Designing a minibinder against sirohydrochlorin cobaltochelatase

How does a small protein hold on to a surface where a helix runs alongside a strand? A strand offers backbone groups that need hydrogen-bond partners, greasy side chains need cover, and the polar ones around them are already comfortable in water. That is our problem on sirohydrochlorin cobaltochelatase from Apatococcus, or possibly one domain of it. Every structure and outcome here is a model's prediction, plausible but unverified.

Here is the target: MAPAEGQASPAAPGETAVVVVDHGSRRSEANDMLFDFVELYRRQTGRSMVEGAHMELASPSIADAISKCADAGAKHIIIAPYFLSRGRHIQEDIPRMVQEAAEKHPGISCRIAKPIGIDNLMADLIEKRVQDASEA

And here is our 75-residue starting binder: QIVVFRIGLLTPAQKREARRLLRRVRRNPGSRRARAAAARFMRQVAREQGYTNEEDQASYAQSALNWGRRNLRRQ

Here is the predicted structure of the unmutated complex.
Amino acid sequence: MAPAEGQASPAAPGETAVVVVDHGSRRSEANDMLFDFVELYRRQTGRSMVEGAHMELASPSIADAISKCADAGAKHIIIAPYFLSRGRHIQEDIPRMVQEAAEKHPGISCRIAKPIGIDNLMADLIEKRVQDASEA
Amino acid sequence: QIVVFRIGLLTPAQKREARRLLRRVRRNPGSRRARAAAARFMRQVAREQGYTNEEDQASYAQSALNWGRRNLRRQ
């Protein structure tokens, strides 16, 4: 196989899984919203390997989701934090949990994406919601 | 982005050297020299694992430093 002789390129989408992670909640309704978003994300991107996970308080855990991606044949996993800020969860907890879970799957690379954070797309969304609420 | 360091992917010799360098950082938290030595080693490990661009290597090294802080004692 000689495809590696071409230009470096991003991992193929069929080998890359995305795990969308929120904090988790004792309230099932909050946990269900994550999976509503995951379904939306699958539809909008066409990605076949997308999983949701909760950092704590509910199943599936980050470890559960990584294991599921591995079983599905993922070679690369991108953890997408569904968080607005870079607090302790982004700086410490999620990296630790991902690192611990990934040790069980040595053939798979892992990356953690930036959180939603401060982004023009988020500012546009909030302004739309503000306009909707102001209507009158 | 964070490239995740995984101790389990290191050879036994690399594990020993990684632990030695990372413990030195733990014992000397203000030492630029100790952190630079650990980071330099971890960047080389990252290259051997296929991370060829500098940003990924730096991210891997920082991930390893964080792993050491969380997992190693200040012996």

In this design, the binder's N-terminal segment pairs backbone to backbone with the target's strand at Cys110 and Ile112, then passes the target's Ala102, Glu103 and Pro106. The binder's third helix meets the target's Arg96, Gln99 and Arg111. A script chooses the mutations, all in the binder, and each step is compared with the best design so far, which we call the parent.

Step 1. We begin with A37E, in the second helix, where the alanine has no lasting contact with the target. Relative to the parent, it is likely neutral for binding. The glutamate finds no partner either, which probably explains why, and the parent stays.

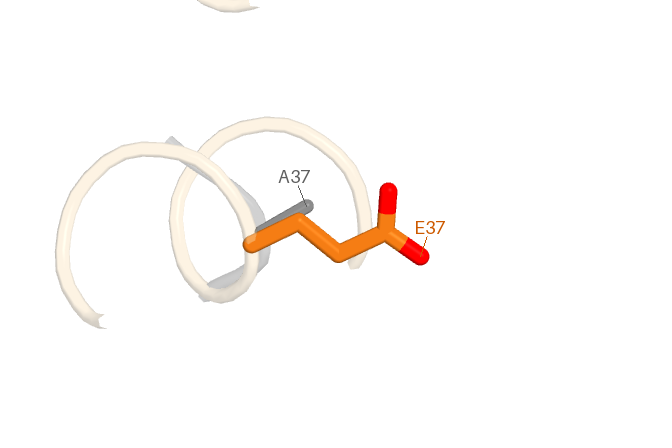
A37E, with no target residue near enough to draw; close-ups show old side chains in gray, new ones in orange and target residues in blue. In every panel, a dashed line is a polar contact in that particular model; the text follows the consensus of the predictions, so the two can differ.

Step 2. Next come I2H, V4A and F5H. Ile2 and Val4 pair with the target's strand and rest against its Ile112, while Phe5's backbone bonds to the target's Gln99. The predicted effect on affinity is detrimental. The model cannot place this variant reliably, perhaps because a polar ring and a lone methyl cover the strand poorly.

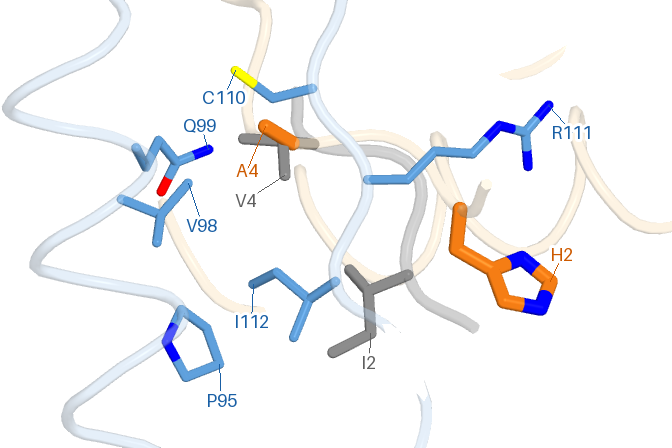
V4A and I2H overlaid on the parent's pose, near the target's Pro95, Val98, Cys110 and Ile112.

Step 3. Now take V3F and S31D. Val3 only grazes the target's Cys110 and Arg111, and loop residue Ser31 has no regular partner. The variant's predicted affinity comes out behind the parent's. Its placement is uncertain; a bulky ring might disturb the strand pairing, but we cannot rule out the aspartate.

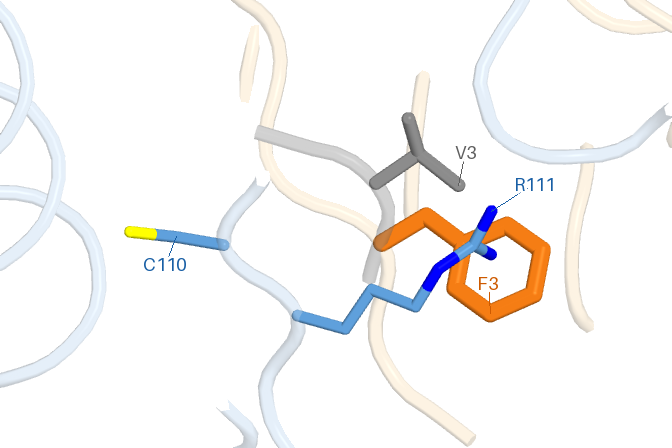
V3F beside the target's Cys110 and Arg111.

Step 4. Q1D and F5N replace the glutamine lying against the target's Ala113 and the phenylalanine whose backbone bonds to its Gln99. With this pair, modelled binding gets worse. No dependable pose emerges, and since asparagine could offer the same backbone bond, the contacts leave the loss unexplained.

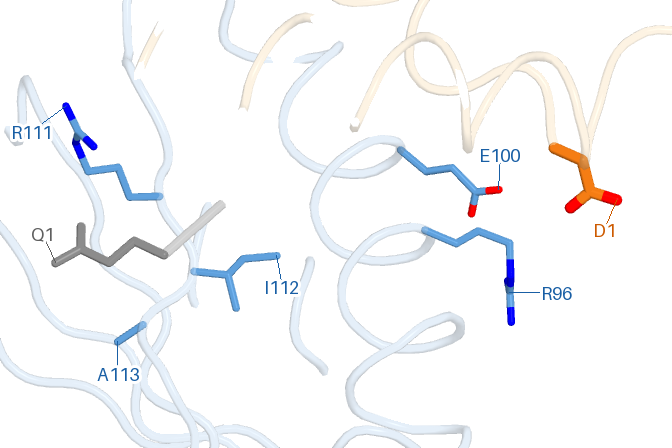
Q1D overlaid on the parent's pose, with the target's Arg111, Ile112 and Ala113.

Step 5. We pair V3Q with R70H. Val3 sits at the margin of the interface, whereas Arg70, in the third helix, lies against the target's Arg96 and hydrogen-bonds to its Gln99. Swapping these in is expected to leave a weaker binder. We get no trustworthy pose, though histidine may simply lack arginine's reach.

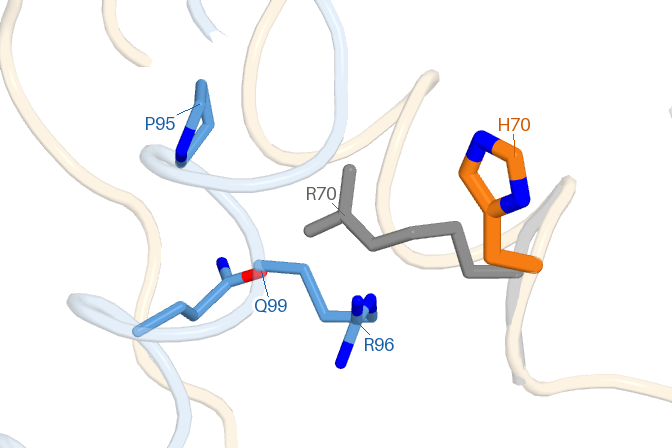
R70H overlaid on the parent's pose, facing the target's Pro95, Arg96 and Gln99.

Step 6. Consider R6E, L9V and Y51P. Arg6 hydrogen-bonds to the target's backbone at Ala102, Pro106 and Ile108; Leu9 leans on that same Pro106; and Tyr51 skims the target's Ser109 and Arg111. When these enter the parent, predicted binding declines, and the pose becomes unclear. One possible reason is that glutamate cannot donate hydrogen bonds to backbone carbonyls as arginine does.

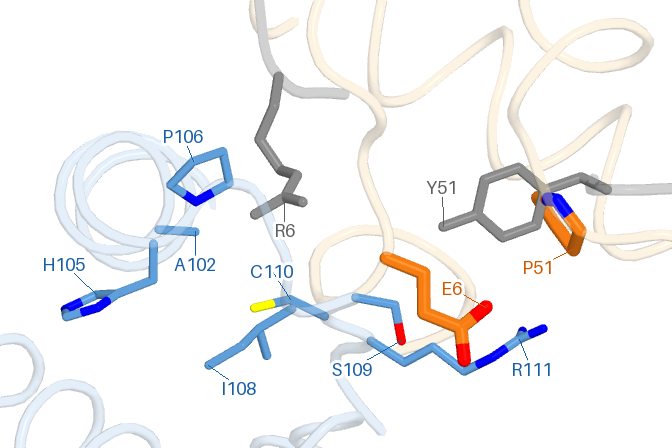
R6E and Y51P overlaid on the parent's pose, with the target's Ala102, Pro106, Ile108, Ser109 and Arg111.

Step 7. Here we have I7P, A37E and L65F. Ile7's backbone bonds to the target's Glu103, while Ala37 and Leu65 make no sustained contact. The set is likely to be strongly beneficial for binding, and it becomes the parent. Pro7 now rests against Glu103, the binder's Arg6 gains a salt bridge to that glutamate, and Phe5 loses its bond to the target's Gln99. Proline may hold the loop in a suitable shape. A37E looked neutral alone, but Phe65, though it has no target partner, could share the credit.

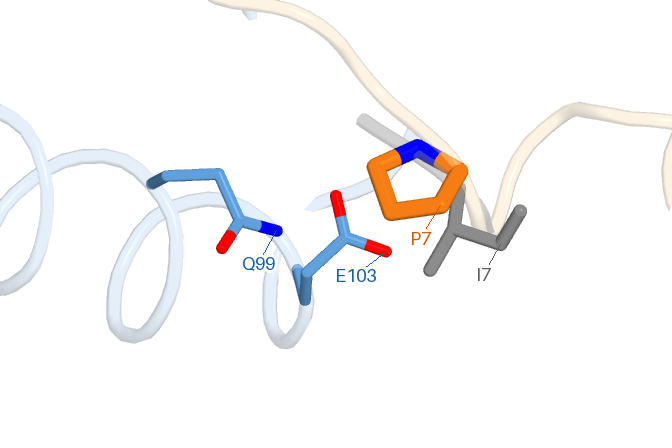
I7P with the target's Gln99 and Glu103.

Step 8. We turn to I2F, R6L and G8H. Ile2 covers the target's Pro95 and Ile112; Arg6 bonds to the target's backbone and its Glu103; and Gly8's backbone also reaches Glu103. The computed effect on affinity is severely detrimental. No convincing pose remains. Leucine's side chain cannot hydrogen-bond, and the new rings may crowd their neighbours.

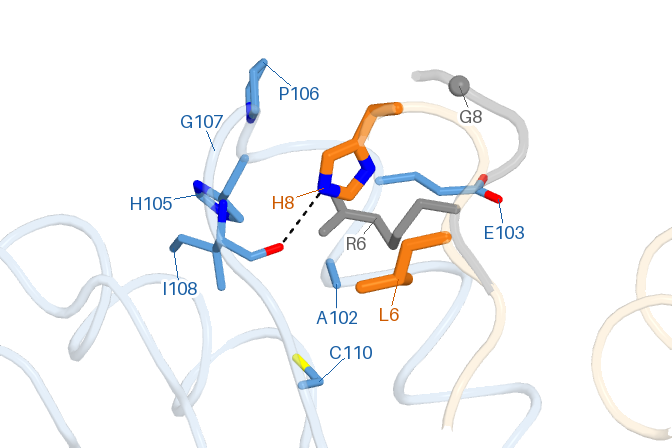
R6L and G8H near the target's Ala102, Glu103, His105, Pro106 and Ile108.

Step 9. V3W and L9K alter the valine brushing the target's strand and the leucine on its Pro106. Set against the parent, predicted affinity comes out far behind. Without a reliable pose, we can only suspect the tryptophan's bulk or the charge replacing a nonpolar contact.

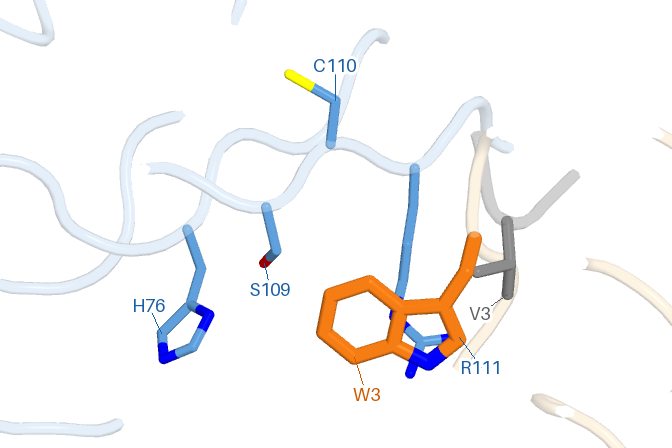
V3W overlaid on the parent's pose, near the target's His76, Ser109, Cys110 and Arg111.

Step 10. Next are I2Q, D56I and R69K. Ile2 sits on the target's Pro95 and Ile112, Asp56 forms a salt bridge with its Arg111, and Arg69 has no consistent partner. Modelled binding gets much worse, with no clear placement. Glutamine is probably a poor cover for that greasy patch, and isoleucine cannot form the salt bridge.

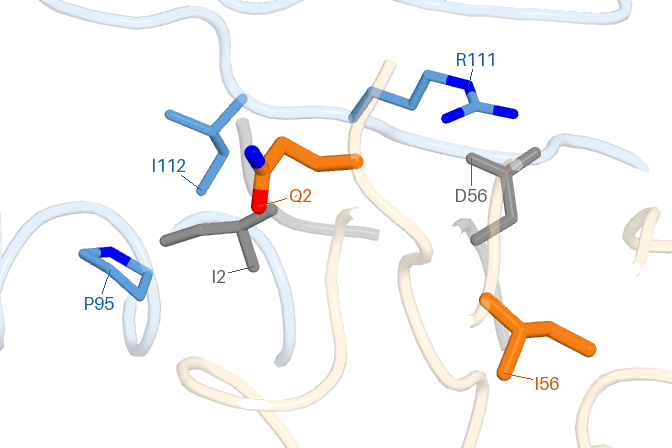
I2Q and D56I overlaid on the parent's pose, with the target's Pro95, Arg111 and Ile112.

Step 11. Now we try R6N and E54P. Arg6 bonds to the target's backbone at Ala102, His105 and Ile108 and pairs with its Glu103; Glu54, in the third helix, has no stable contact. The swap is predicted to give a stronger binder, our new parent. Asn6 keeps those backbone bonds, and Pro54 stays out of the interface. Val4 gains the target's Val98, Phe5 regains its Gln99, and Leu9 shifts from its Pro106 to Gly107. The salt bridges of positions 6 and 56 disappear, as does Gly8's bond to the target's Glu103. A compact amide may serve the carbonyls at the helix end with less flexibility to surrender, although the proline could also contribute.

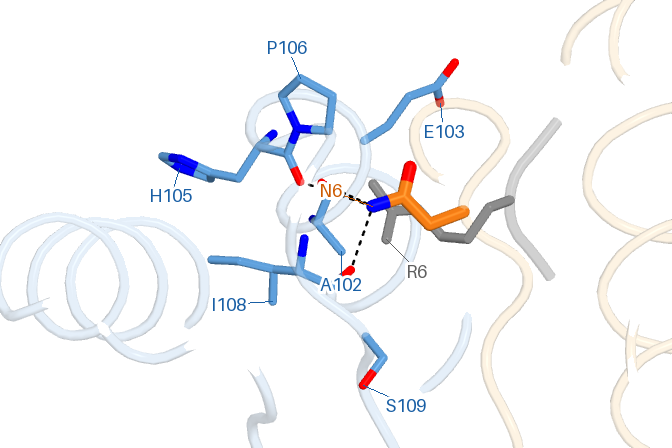
R6N among the target's Ala102, Glu103, His105, Pro106 and Ile108.

Step 12. Take Q1R, V3A and R70H. Gln1 and Val3 lightly touch the target's strand, and Arg70 engages its Arg96 and Gln99. With these introduced, predicted binding declines sharply. Ala3 still grazes the strand, but Arg1 brings positive charge close to the target's Arg111, and His70 loses the Gln99 bond and scarcely reaches Arg96. Repulsion and lost reach may both matter.

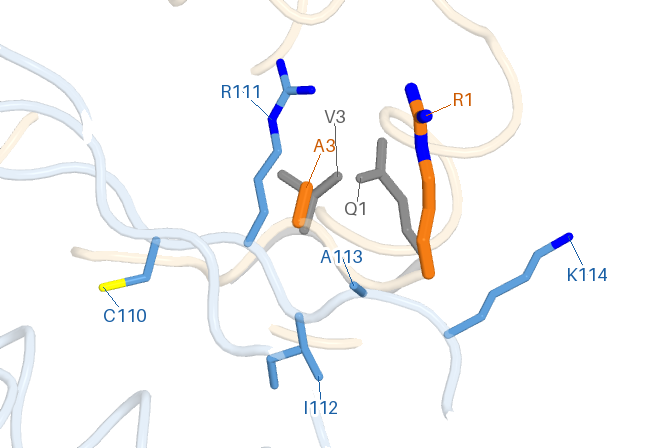
Q1R and V3A along the target's Cys110, Arg111, Ile112, Ala113 and Lys114.

Step 13. Y60L changes a third-helix tyrosine with no persistent target contact. It is likely beneficial for binding, and we carry it forward. Leu60 has no target partner either, and the binder's Phe5 and Ser63 actually lose their hydrogen bonds to the target's Gln99. The contacts do not explain this gain; better packing within the binder is one guess.

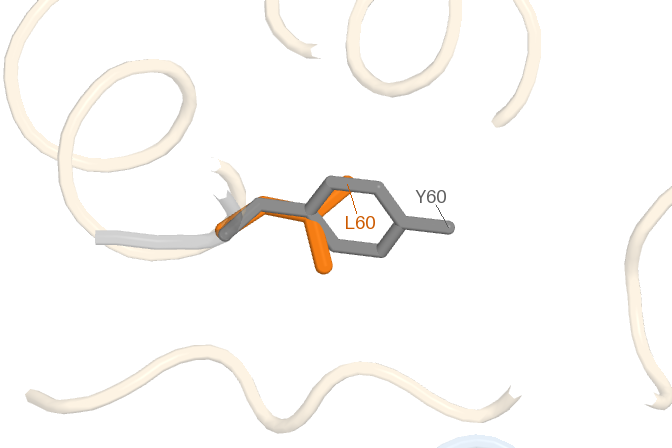
Y60L, with no target residue near enough to draw.

Step 14. We move to I2R, P7L and R70Y. The old residues meet the target at Pro95 and Ile112, at Glu103, and at Arg96 and Gln99, respectively. The expected effect on affinity is strongly detrimental. Arg2 keeps the strand pairing and bonds to the backbone of the target's Gln91, but stops covering Ile112. Leu7 leaves Glu103, Tyr70 loses the Gln99 bond, and Tyr51 comes off the target's Arg111. Asp56 recovers its salt bridge and other hydrogen bonds return, yet these apparently cannot repay the lost packing.

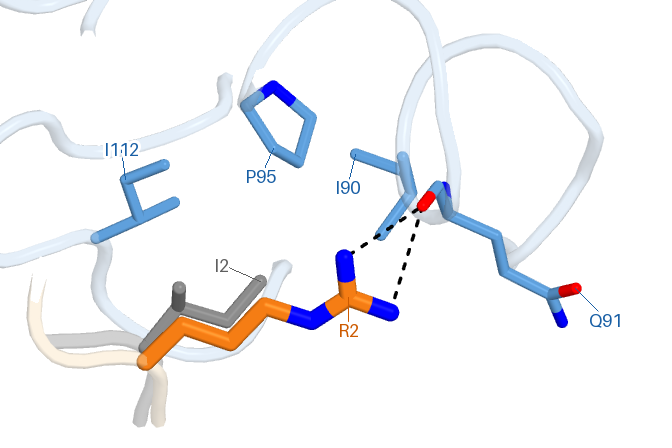
I2R with the target's Ile90, Gln91, Pro95 and Ile112.

Step 15. Here are L9Y, Q49M and R70Q. Leu9 lies across the target's Gly107, Ile108 and Ser109, Gln49 brushes its Ala8, and Arg70 holds its Arg96 and Gln99. Computed affinity comes out far behind the parent's. Tyr9 keeps only Gly107, Met49 just grazes Ser109, and Gln70 loses the hydrogen bond and most of its hold on Arg96. These losses seem to outweigh the return of Asp56's salt bridge.

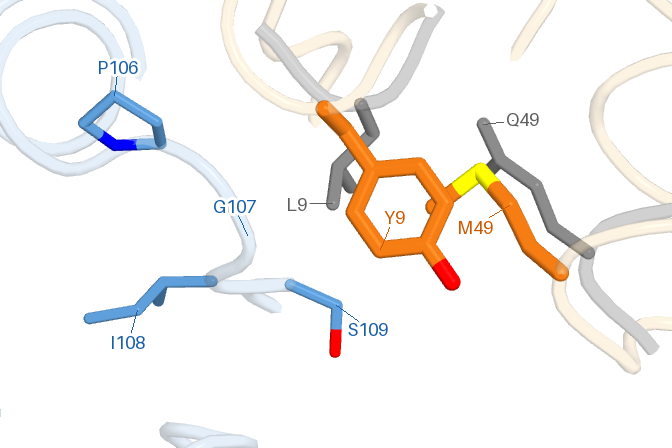
L9Y and Q49M near the target's Pro106, Gly107, Ile108 and Ser109.

Step 16. Now consider N6F, D56N and R70K. Asn6 bonds to the target's backbone, Asp56 skims its Gly6 and Gln7, and Arg70 retains its usual partners. Predicted binding gets much worse, and the model settles on no firm pose. Phenylalanine cannot satisfy the carbonyls, and lysine may keep arginine's charge without matching its hydrogen-bond geometry.

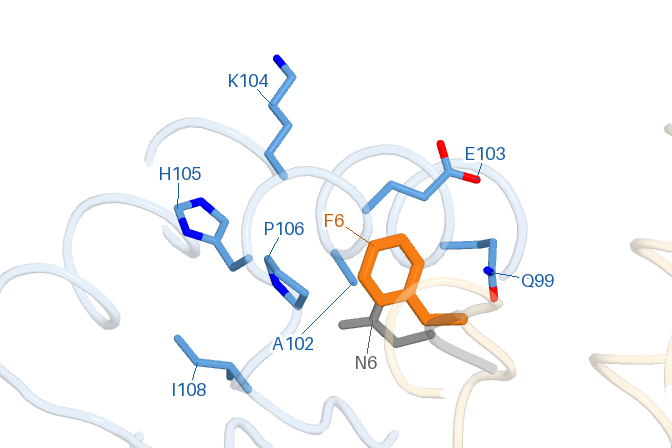
N6F near the target's Ala102, Glu103, His105, Pro106 and Ile108.

Step 17. Q1F replaces a glutamine that only brushes the target from Arg111 to Lys114. This swap is expected to leave a weaker binder. The ring does settle against Arg111 and Ala113, so the contacts offer no explanation: more touching need not mean better predicted binding.

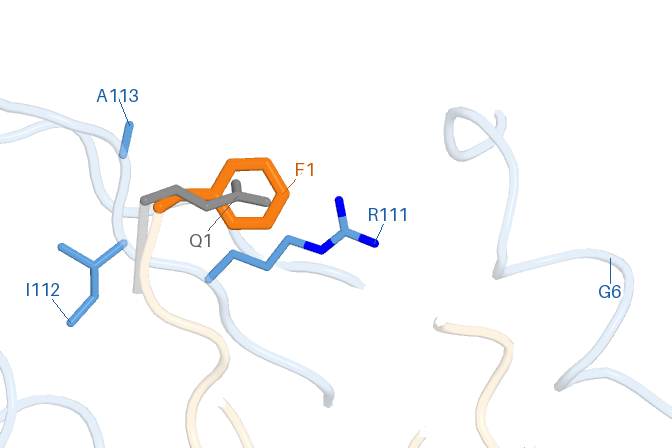
Q1F with the target's Gly6, Arg111, Ile112 and Ala113.

Step 18. We combine I2L, F5Y and D56N. Ile2 covers the target's Pro95 and Ile112, while Phe5 lightly touches its Gln99 and Asp56 its Gly6 and Gln7. On introducing these, modelled binding declines. Tyr5 gains a backbone bond to Gln99, and Asn56 loses contact. Leu2 keeps Pro95 and the strand pairing but slips off Ile112, suggesting that side-chain shape matters as well as greasiness.

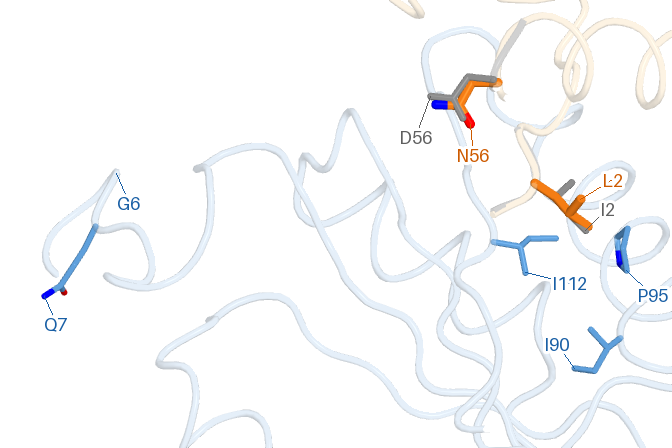
I2L and D56N with the target's Gly6, Gln7, Pro95 and Ile112.

Step 19. G8S and Y51F change a glycine grazing the target's Pro106 and a tyrosine resting on its Ala8 and Arg111. The pair is likely very detrimental to binding. Ser8 presses against Pro106, Phe51 keeps Arg111 but loses Ala8, and Asn6 loses its bond to the target's His105. The loop may need glycine's backbone freedom, though the missing tyrosine hydroxyl could matter too.

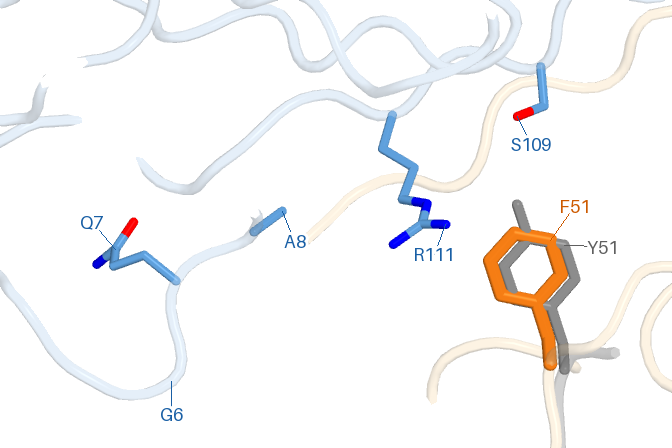
Y51F with the target's Gly6, Gln7, Ala8, Ser109 and Arg111.

The best design is therefore the one from step 13, carrying R6N, I7P, A37E, E54P, Y60L and L65F. It is predicted to bind far better than the start, and its interface is modelled with confidence.

Its sequence is: QIVVFNPGLLTPAQKREARRLLRRVRRNPGSRRARAEAARFMRQVAREQGYTNPEDQASLAQSAFNWGRRNLRRQ

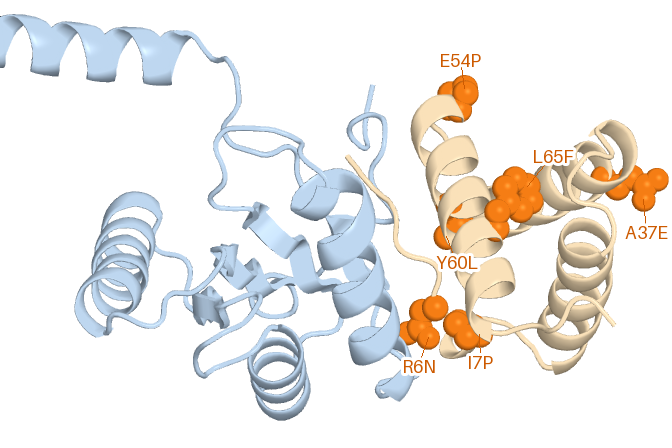
The final complex, with the target pale blue, the binder pale orange and side chains that differ from the start as orange spheres.

So what does this target want? Most mutations come in groups, so individual preferences remain inferences. The predictions favor backbone pairing with the target's Cys110 and Ile112, supported by beta-branched, nonpolar side chains: Ile2 over the target's Pro95 and Ile112, and Val4 against its Val98, Gln99, Cys110 and Ile112. Where the target's helix ends, they favor a compact hydrogen-bond donor, Asn6, facing the backbone of Ala102, His105 and Ile108. The binder's loop then continues with Pro7 on the target's Glu103, glycine at 8, and Leu9 along the target's Gly107 to Ser109.

From the binder's body, they favor Tyr51 against the target's Ala8 and Arg111, and the long reach of Arg70 to its Arg96 and Gln99. Trp67, never varied, meets the target's Gln99 and Glu103. Away from the interface, leucine is preferred to tyrosine at 60.

The predictions argue against polar or aromatic residues at binder position 2, bulk at 3, acidic or greasy side chains at 6, positive charge beside the target's Arg111, and replacing Arg70. Salt bridges appear dispensable here, so the models favor protecting the strand pairing and the close fit around it first.